# Side-chain swaps in a minibinder against an HVO-0163 HTH domain protein

We start with a helical minibinder of 77 residues, which lays its second and fourth helices against the HVO-0163 N-terminal HTH domain-containing protein from Nitrososphaerota.

Here is the starting binder: SMLLEAYKAYKILKKYPSSPKRDFLLDKVMQLMDAIEEFEDSENASEDYELRKYLSDVVEMMKEAVEKFVEEYKANN

And here is the target, possibly one domain of the full protein: MSSNQEIIKKLVGKHPGLRFHEIKKETKLANGTLQHHLGQLEKSNNLKARYIDTIPRYYTTDLEDTSQVILLRLRQRTTSRIIKSLLKNECQTFGQLVKFSKKSPGTVSIYKNMLLDDNIIVGDTNSCDCTKGIANTAIKYRLVAPGKVRALVEEYGKSTLRQSADNLADIFLSLR

Backbone model:
């Protein structure tokens, strides 16, 4: 593995979920050079690309697959709101997901299903035992691994927020 | 507050007709509002003075971009 590949791997390990242009900015590599190194790191199973829409975000393979998917969904606005709401209120009906995320029911349904498919949340009539005022027949949602989610938010939350701010700064500077 | 300043920019952009440039800028202002809300809701992040200063700087960059959009729109219409 080349010196540049070690640098890229360390950078992505420190900041999981970086995109191509974020890696380029930090490493100062030319486009073609970075494309080559990312391709080699993926081929050698040192990095994994995960997608929001068509845009890849990179993770080191020593990070657990479930952790990579949780971090990916924490970068999406609606899924992040649902996940963080469930950290605060462990047990919610669909109506509560809509209320606390402040999104339309159709939007929440799409992203709730995405989180179900990812195994980040579960939902059934027996998911939560301590839901006062909620009918036994109501479907209730909870995080599968709330401790893991909390640890990831605590470890990477400030870095993720800084990365979002960096991206916005670049965009606004380019437009003024 | 940072959020109020971003919201004012959001309201300004909403008054203009839809266009690729206006819609892109509006989307980015909304993303900045989300980032500010996340910052203020986070216990560890919200106490970080350097990060707060940085977000405030990004708000100023946003305001300059919105001002330029408005100036260019007026010059062409």

The binder's Leu25, Lys28, Val29, Leu32, Val58, Met62 and Ala65 gather around the target's Phe172, on a hydrophobic helix face that includes Leu168, Ile171 and Leu175. Acidic binder residues meet a second, basic patch at the target's Arg77, Arg81 and Lys84. Throughout, residues numbered 77 or higher are the target's, and lower numbers are the binder's.

All structures and outcomes here come from computing and comparing predicted complexes, with nothing measured.

## Tyrosine 54 to histidine

Our first swap, tyrosine 54 to histidine in helix 4, is predicted to be tolerated. The smaller ring keeps the hydrogen bond to the target's Asp166 and still rests against Arg162. It gives up Ala165, which the binder's Val58 picks up, perhaps in compensation. The starting design remains our parent sequence, the best so far and the base for the next variant.

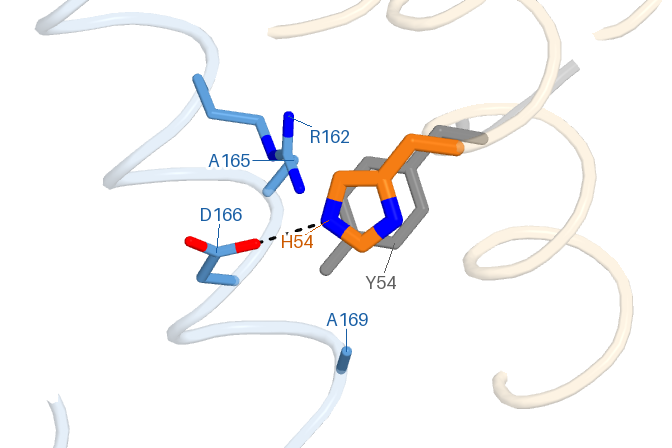
Tyrosine 54 to histidine, with the old side chain gray, the new one orange, and target residues Arg162, Ala165, Asp166 and Ala169 blue. In every panel, a dashed line is a polar contact in that particular model; some don't hold up in repeat predictions, and the text doesn't count them.

## Methionine 62 to phenylalanine, glutamate 64 to glutamine

Changing methionine 62 to phenylalanine and glutamate 64 to glutamine greatly reduces predicted binding. In the parent sequence, Met62 touches the target's Phe172 and Glu64 forms a salt bridge with Arg176. The variant cannot be placed reliably, so crowding by the ring and loss of the charge pair are only possible explanations. We keep neither swap.

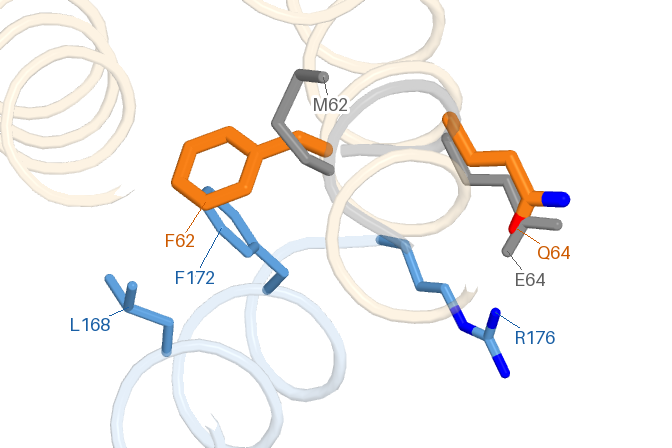
Methionine 62 to phenylalanine and glutamate 64 to glutamine, laid onto the earlier pose beside target Leu168, Phe172 and Arg176.

## Alanine 65 to serine

With alanine 65 to serine, predicted binding is essentially unchanged. Alanine lies against the target's Phe172 and Leu175, whereas serine hydrogen-bonds to the Phe172 backbone. That looks like an even trade, and alanine stays.

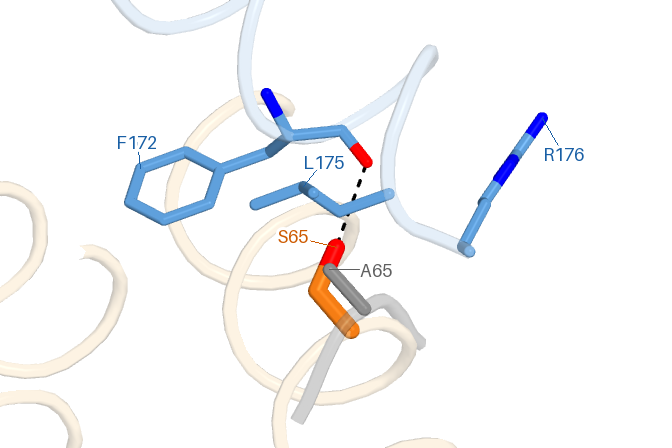
Alanine 65 to serine, with target Phe172, Leu175 and Arg176.

## Tyrosine 49 to glutamate

Tyrosine 49 to glutamate is predicted to be advantageous. Neither side chain at this helix 4 position makes lasting contact with the target. Elsewhere, the target's Leu161 gains the binder's Glu38 as a neighbour and loses Leu51, but the same gain appears in both tolerated variants. The contacts do not explain this result. Glu49 joins the parent sequence.

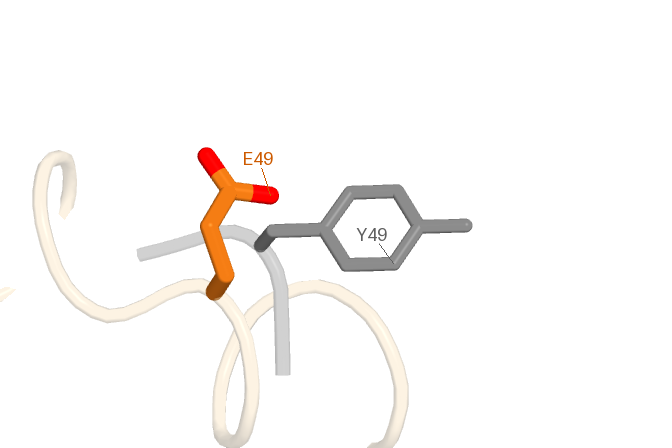
Tyrosine 49 to glutamate, with no target residue near enough to draw.

## Methionine 62 to tyrosine

On its own, methionine 62 to tyrosine is predicted to be severely damaging. The flexible methionine fits against the target's Phe172, while the tyrosine variant has no dependable placement. A rigid ring may suit this spot poorly, so we keep methionine.

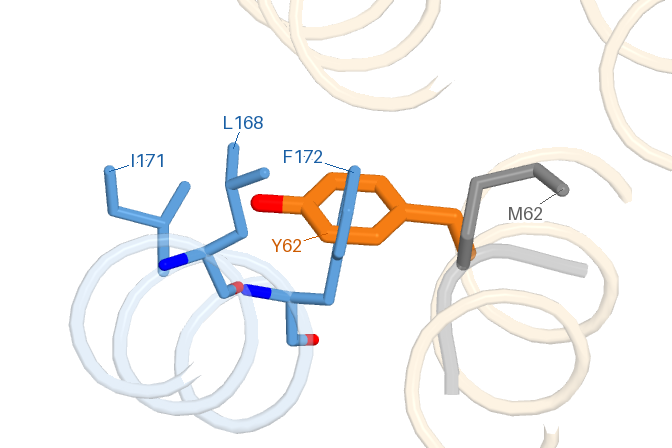
Methionine 62 to tyrosine, overlaid on the earlier pose with target Leu168, Ile171 and Phe172.

## Glutamate 40 to leucine

Swapping glutamate 40 to leucine leaves predicted binding about where it was. Neither residue engages the target consistently from this part of helix 2, which may be why losing the charge matters little. The parent sequence stands.

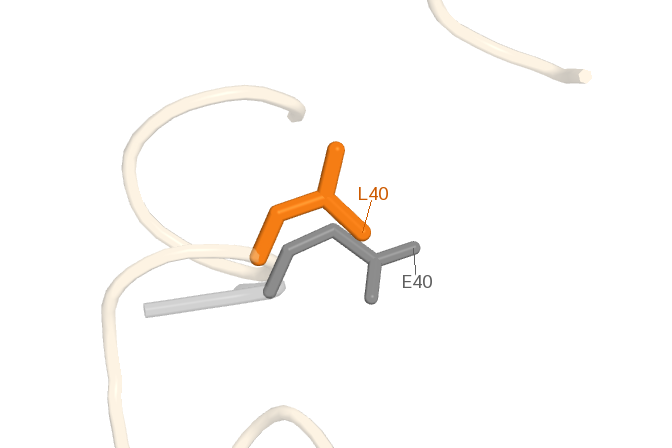
Glutamate 40 to leucine, with no target residue within drawing range.

## Glutamate 38 to phenylalanine, methionine 62 to tyrosine

When glutamate 38 to phenylalanine accompanies methionine 62 to tyrosine, predicted binding falls sharply. In the parent sequence, Glu38 pairs with the target's Lys84 and touches Leu161, while Met62 meets Phe172. The new complex is too uncertain to read. Since Tyr62 alone has a similar effect, we learn little about Phe38, and the pair is dropped.

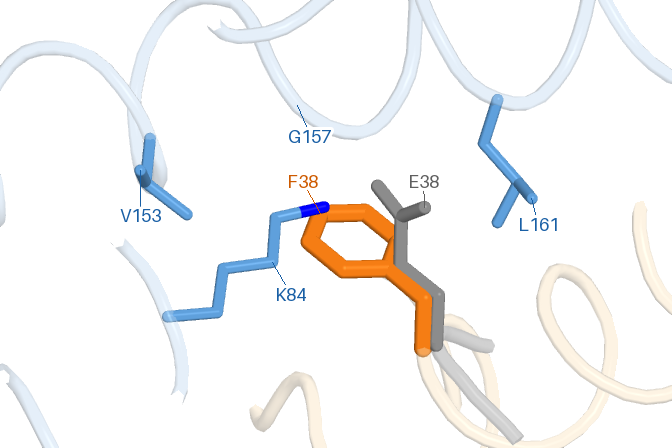
Glutamate 38 to phenylalanine, superimposed on the earlier pose near target Lys84, Val153, Gly157 and Leu161.

## Methionine 30 to glutamate, aspartate 41 to isoleucine

Together, methionine 30 to glutamate and aspartate 41 to isoleucine improve predicted binding. Both lie in helix 2. Met30 only grazes the target's Arg77, whereas Glu30 forms salt bridges with Arg77, Arg81 and Lys103. Ile41 gives up aspartate's salt bridge to Lys88, but lies against Lys84, Leu87 and Lys88, and its backbone hydrogen-bonds to Arg150.

The binder's Asp27 and Glu43 also gain backbone hydrogen bonds, to Arg77 and Glu154 respectively. Charge matching, added nonpolar contact or both could be responsible, and both swaps go forward.

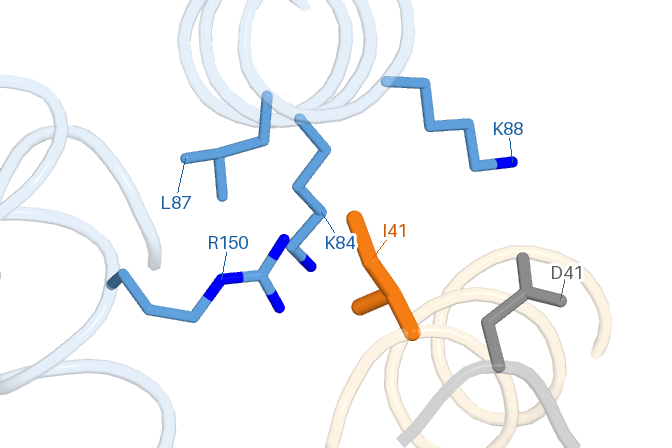
Aspartate 41 to isoleucine, with target Lys84, Leu87, Lys88 and Arg150.

## Alanine 35 to lysine

The swap of alanine 35 to lysine is predicted to be tolerated. Alanine scarcely reaches the target's Leu161, and the longer lysine lies along both Leu161 and Ser164. Meanwhile Glu30 loses Lys103 and Ile41 loses Leu87, possibly cancelling the gain. We stay with alanine.

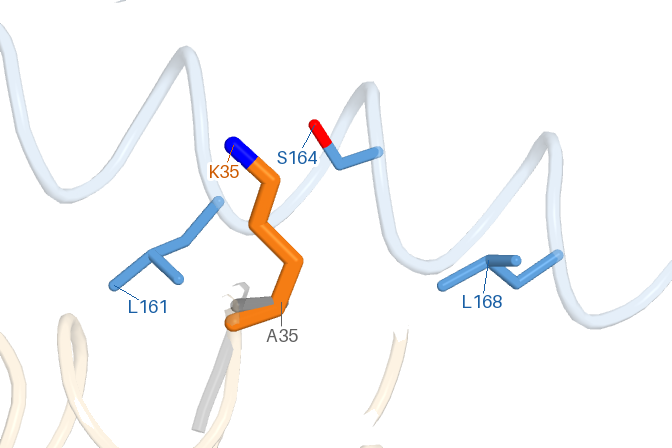
Alanine 35 to lysine, beside target Leu161, Ser164 and Leu168.

## Glutamate 43 to serine, glutamate 64 to isoleucine

This variant combines glutamate 43 to serine with glutamate 64 to isoleucine, and predicted binding is reduced. In helix 3, serine removes a negative charge near the target's Glu154, but the backbone hydrogen bond goes too. Ile64 still touches Arg176 without being able to pair with its charge, and the binder's Asp27 and Ile41 also lose contacts. These losses seem to outweigh any relief from repulsion, so neither swap is kept.

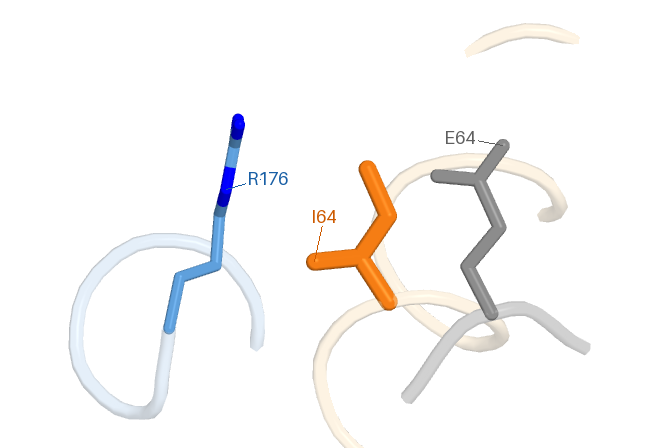
Glutamate 64 to isoleucine, beside target Arg176.

## Aspartate 34 to leucine, leucine 55 to phenylalanine

Aspartate 34 to leucine with leucine 55 to phenylalanine is predicted to be highly damaging. Leu34 touches the target's Arg77 but forfeits salt bridges to it and to Arg81, and the binder's Asp27 and Glu30 lose contacts in the same patch. Phe55 rests on Leu161 and Ala165, where leucine only brushed Ala165. The disrupted charge network is a plausible cause, though the larger ring may contribute. We discard both.

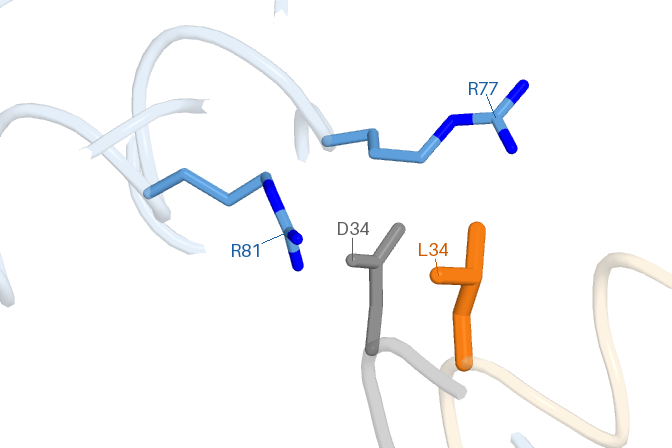
Aspartate 34 to leucine, with target Arg77 and Arg81.

## Glutamine 31 to glutamate, glutamate 38 to phenylalanine

With glutamine 31 to glutamate and glutamate 38 to phenylalanine, predicted binding is improved. Position 31 touches the target's Leu168 before and after. Phe38 sacrifices the salt bridge to Lys84, yet stays against Lys84 and Leu161 and extends to Val153 and Gly157. Glycine has no side chain, so it plausibly leaves room for a ring.

Elsewhere, Glu43 no longer sits close to the like charge of Glu154, while the links to Lys103 and Leu87 are lost. We cannot credit either swap alone, and both enter the parent sequence. The result does suggest that Tyr62 was the problem in the earlier Phe38 variant.

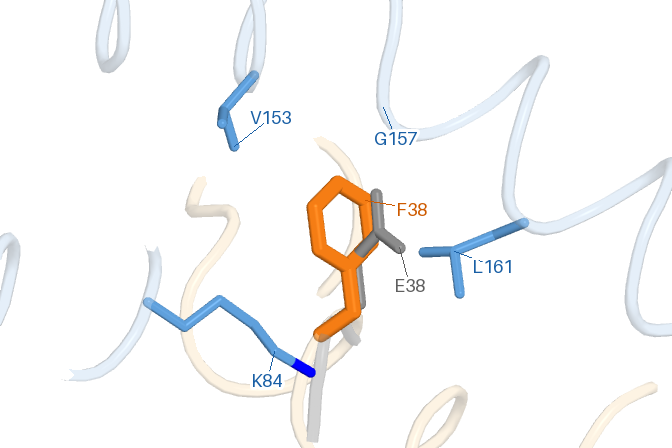
Glutamate 38 to phenylalanine, among target Lys84, Val153, Gly157 and Leu161.

## Leucine 25 to isoleucine, lysine 28 to aspartate

Pairing leucine 25 to isoleucine with lysine 28 to aspartate brings a large drop in predicted binding. Ile25 leaves the target's Phe172 and only skims Leu175. Lysine's long chain spans Leu168, Ile171 and Phe172, whereas the short aspartate loses Leu168 and probably holds its charge too near this nonpolar face. The salt bridge from Glu30 to Arg81 also disappears. The parent sequence is retained.

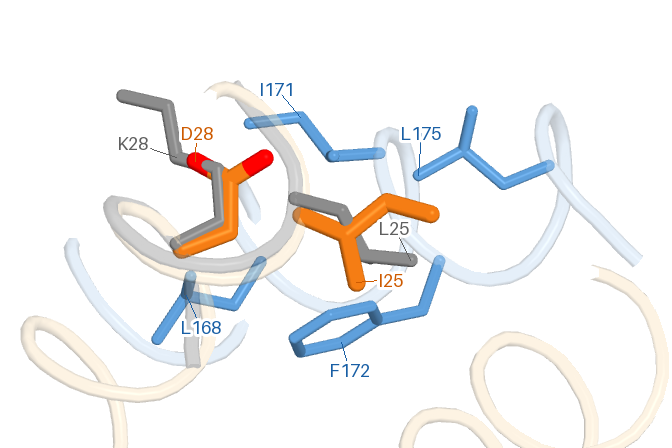
Lysine 28 to aspartate and leucine 25 to isoleucine, with target Leu168, Ile171, Phe172 and Leu175.

## Phenylalanine 24 to methionine, leucine 51 to glutamine

Phenylalanine 24 to methionine plus leucine 51 to glutamine is predicted to be damaging. Phe24 covers the target's Ile171 and Leu175, while methionine reaches only Leu175. Gln51 keeps Leu161 but loses leucine's contact with Lys158. Thinner packing at either site could explain this, and we take neither swap.

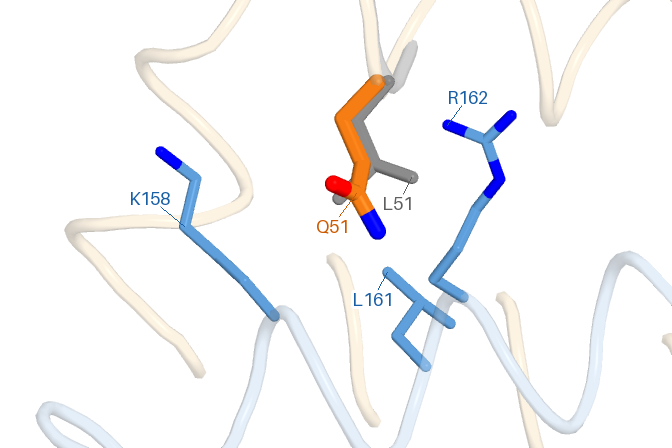
Leucine 51 to glutamine in the Met24 variant, with target Lys158, Leu161 and Arg162.

## Phenylalanine 24 to valine, leucine 51 to glutamine

Combine phenylalanine 24 to valine with leucine 51 to glutamine, and predicted binding is again reduced. Valine loses the target's Ile171 and hardly reaches Leu175. Gln51 touches Leu161 and hydrogen-bonds to the Lys158 backbone, apparently without making up the difference. Because both variants share Gln51, we cannot separate the two positions. This pair is also set aside.

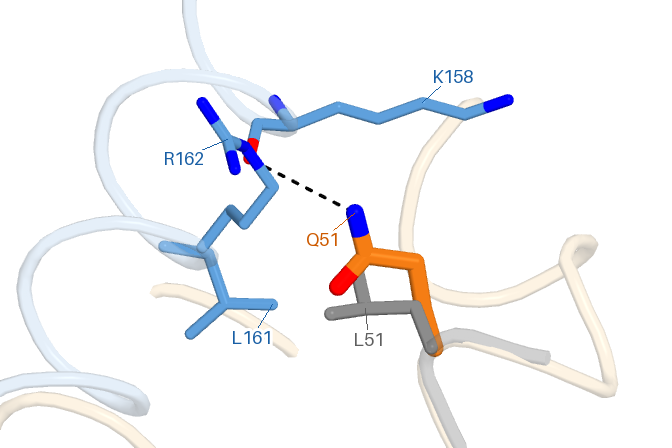
Leucine 51 to glutamine in the Val24 variant, with target Lys158, Leu161 and Arg162.

## Methionine 62 to tryptophan

Methionine 62 to tryptophan reduces predicted binding. Where methionine touches only the target's Phe172, tryptophan adds Leu168, Ile171 and Leu175, plus a hydrogen bond to the Leu168 backbone. However, the binder's Leu25, Lys28 and Val29 all lose Phe172, so the ring seems to gain its contacts at their expense. The penalty is milder than for the smaller tyrosine in an earlier parent sequence, so size alone is an unlikely explanation. Methionine stays.

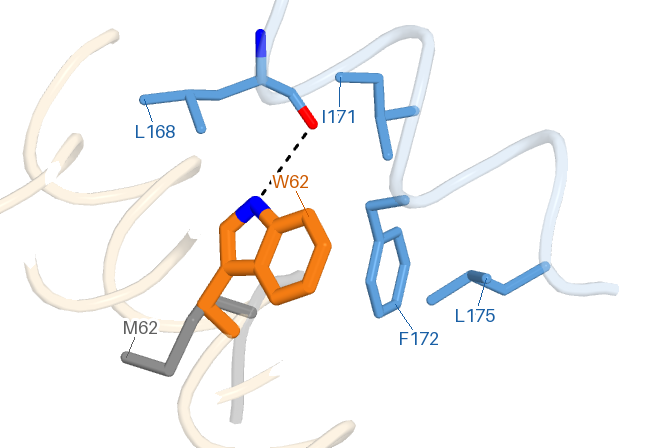
Methionine 62 to tryptophan, with target Leu168, Ile171, Phe172 and Leu175.

## The resulting design and what the target wants

The best design carries methionine 30 to glutamate, glutamine 31 to glutamate, glutamate 38 to phenylalanine, aspartate 41 to isoleucine and tyrosine 49 to glutamate. Its predicted binding is greatly improved over the start, and its interface is modelled with confidence.

Its sequence is: SMLLEAYKAYKILKKYPSSPKRDFLLDKVEELMDAIEFFEISENASEDEELRKYLSDVVEMMKEAVEKFVEEYKANN

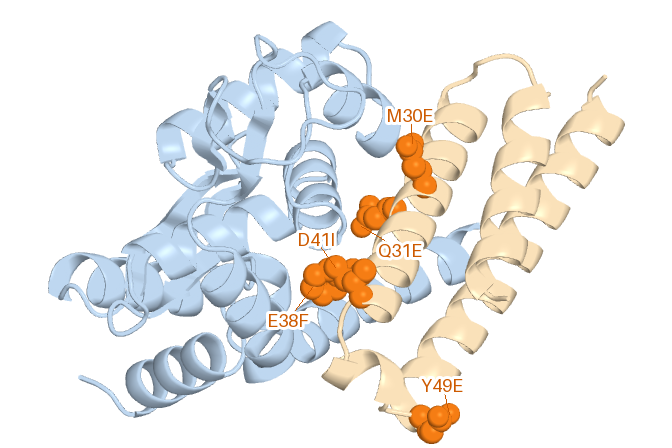
The whole final complex, with the target pale blue, the binder pale orange and the side chains that differ from the start as orange spheres.

The predictions favor a close nonpolar fit around the target's Leu168, Ile171, Phe172 and Leu175. The binder supplies it with Phe24, Leu25, Val29, Leu32, Val58, the long chain of Lys28, a flexible Met62 and a small residue at 65. They also favor acids at binder positions 30 and 34, facing the target's Arg77 and Arg81, and hydrophobic side chains at 38 and 41, near Lys84. Leu51 against the target's Leu161 and Glu64 against Arg176 appear worth keeping, although much of this evidence comes from paired swaps. Glu49 is favored for reasons the contacts do not reveal.

The predictions argue most directly against an aromatic ring at binder position 62. Less certainly, they disfavor a short acid at 28, removing the charge at 34 or 64, and thinning the hydrophobic contacts at 24, 25 and 51.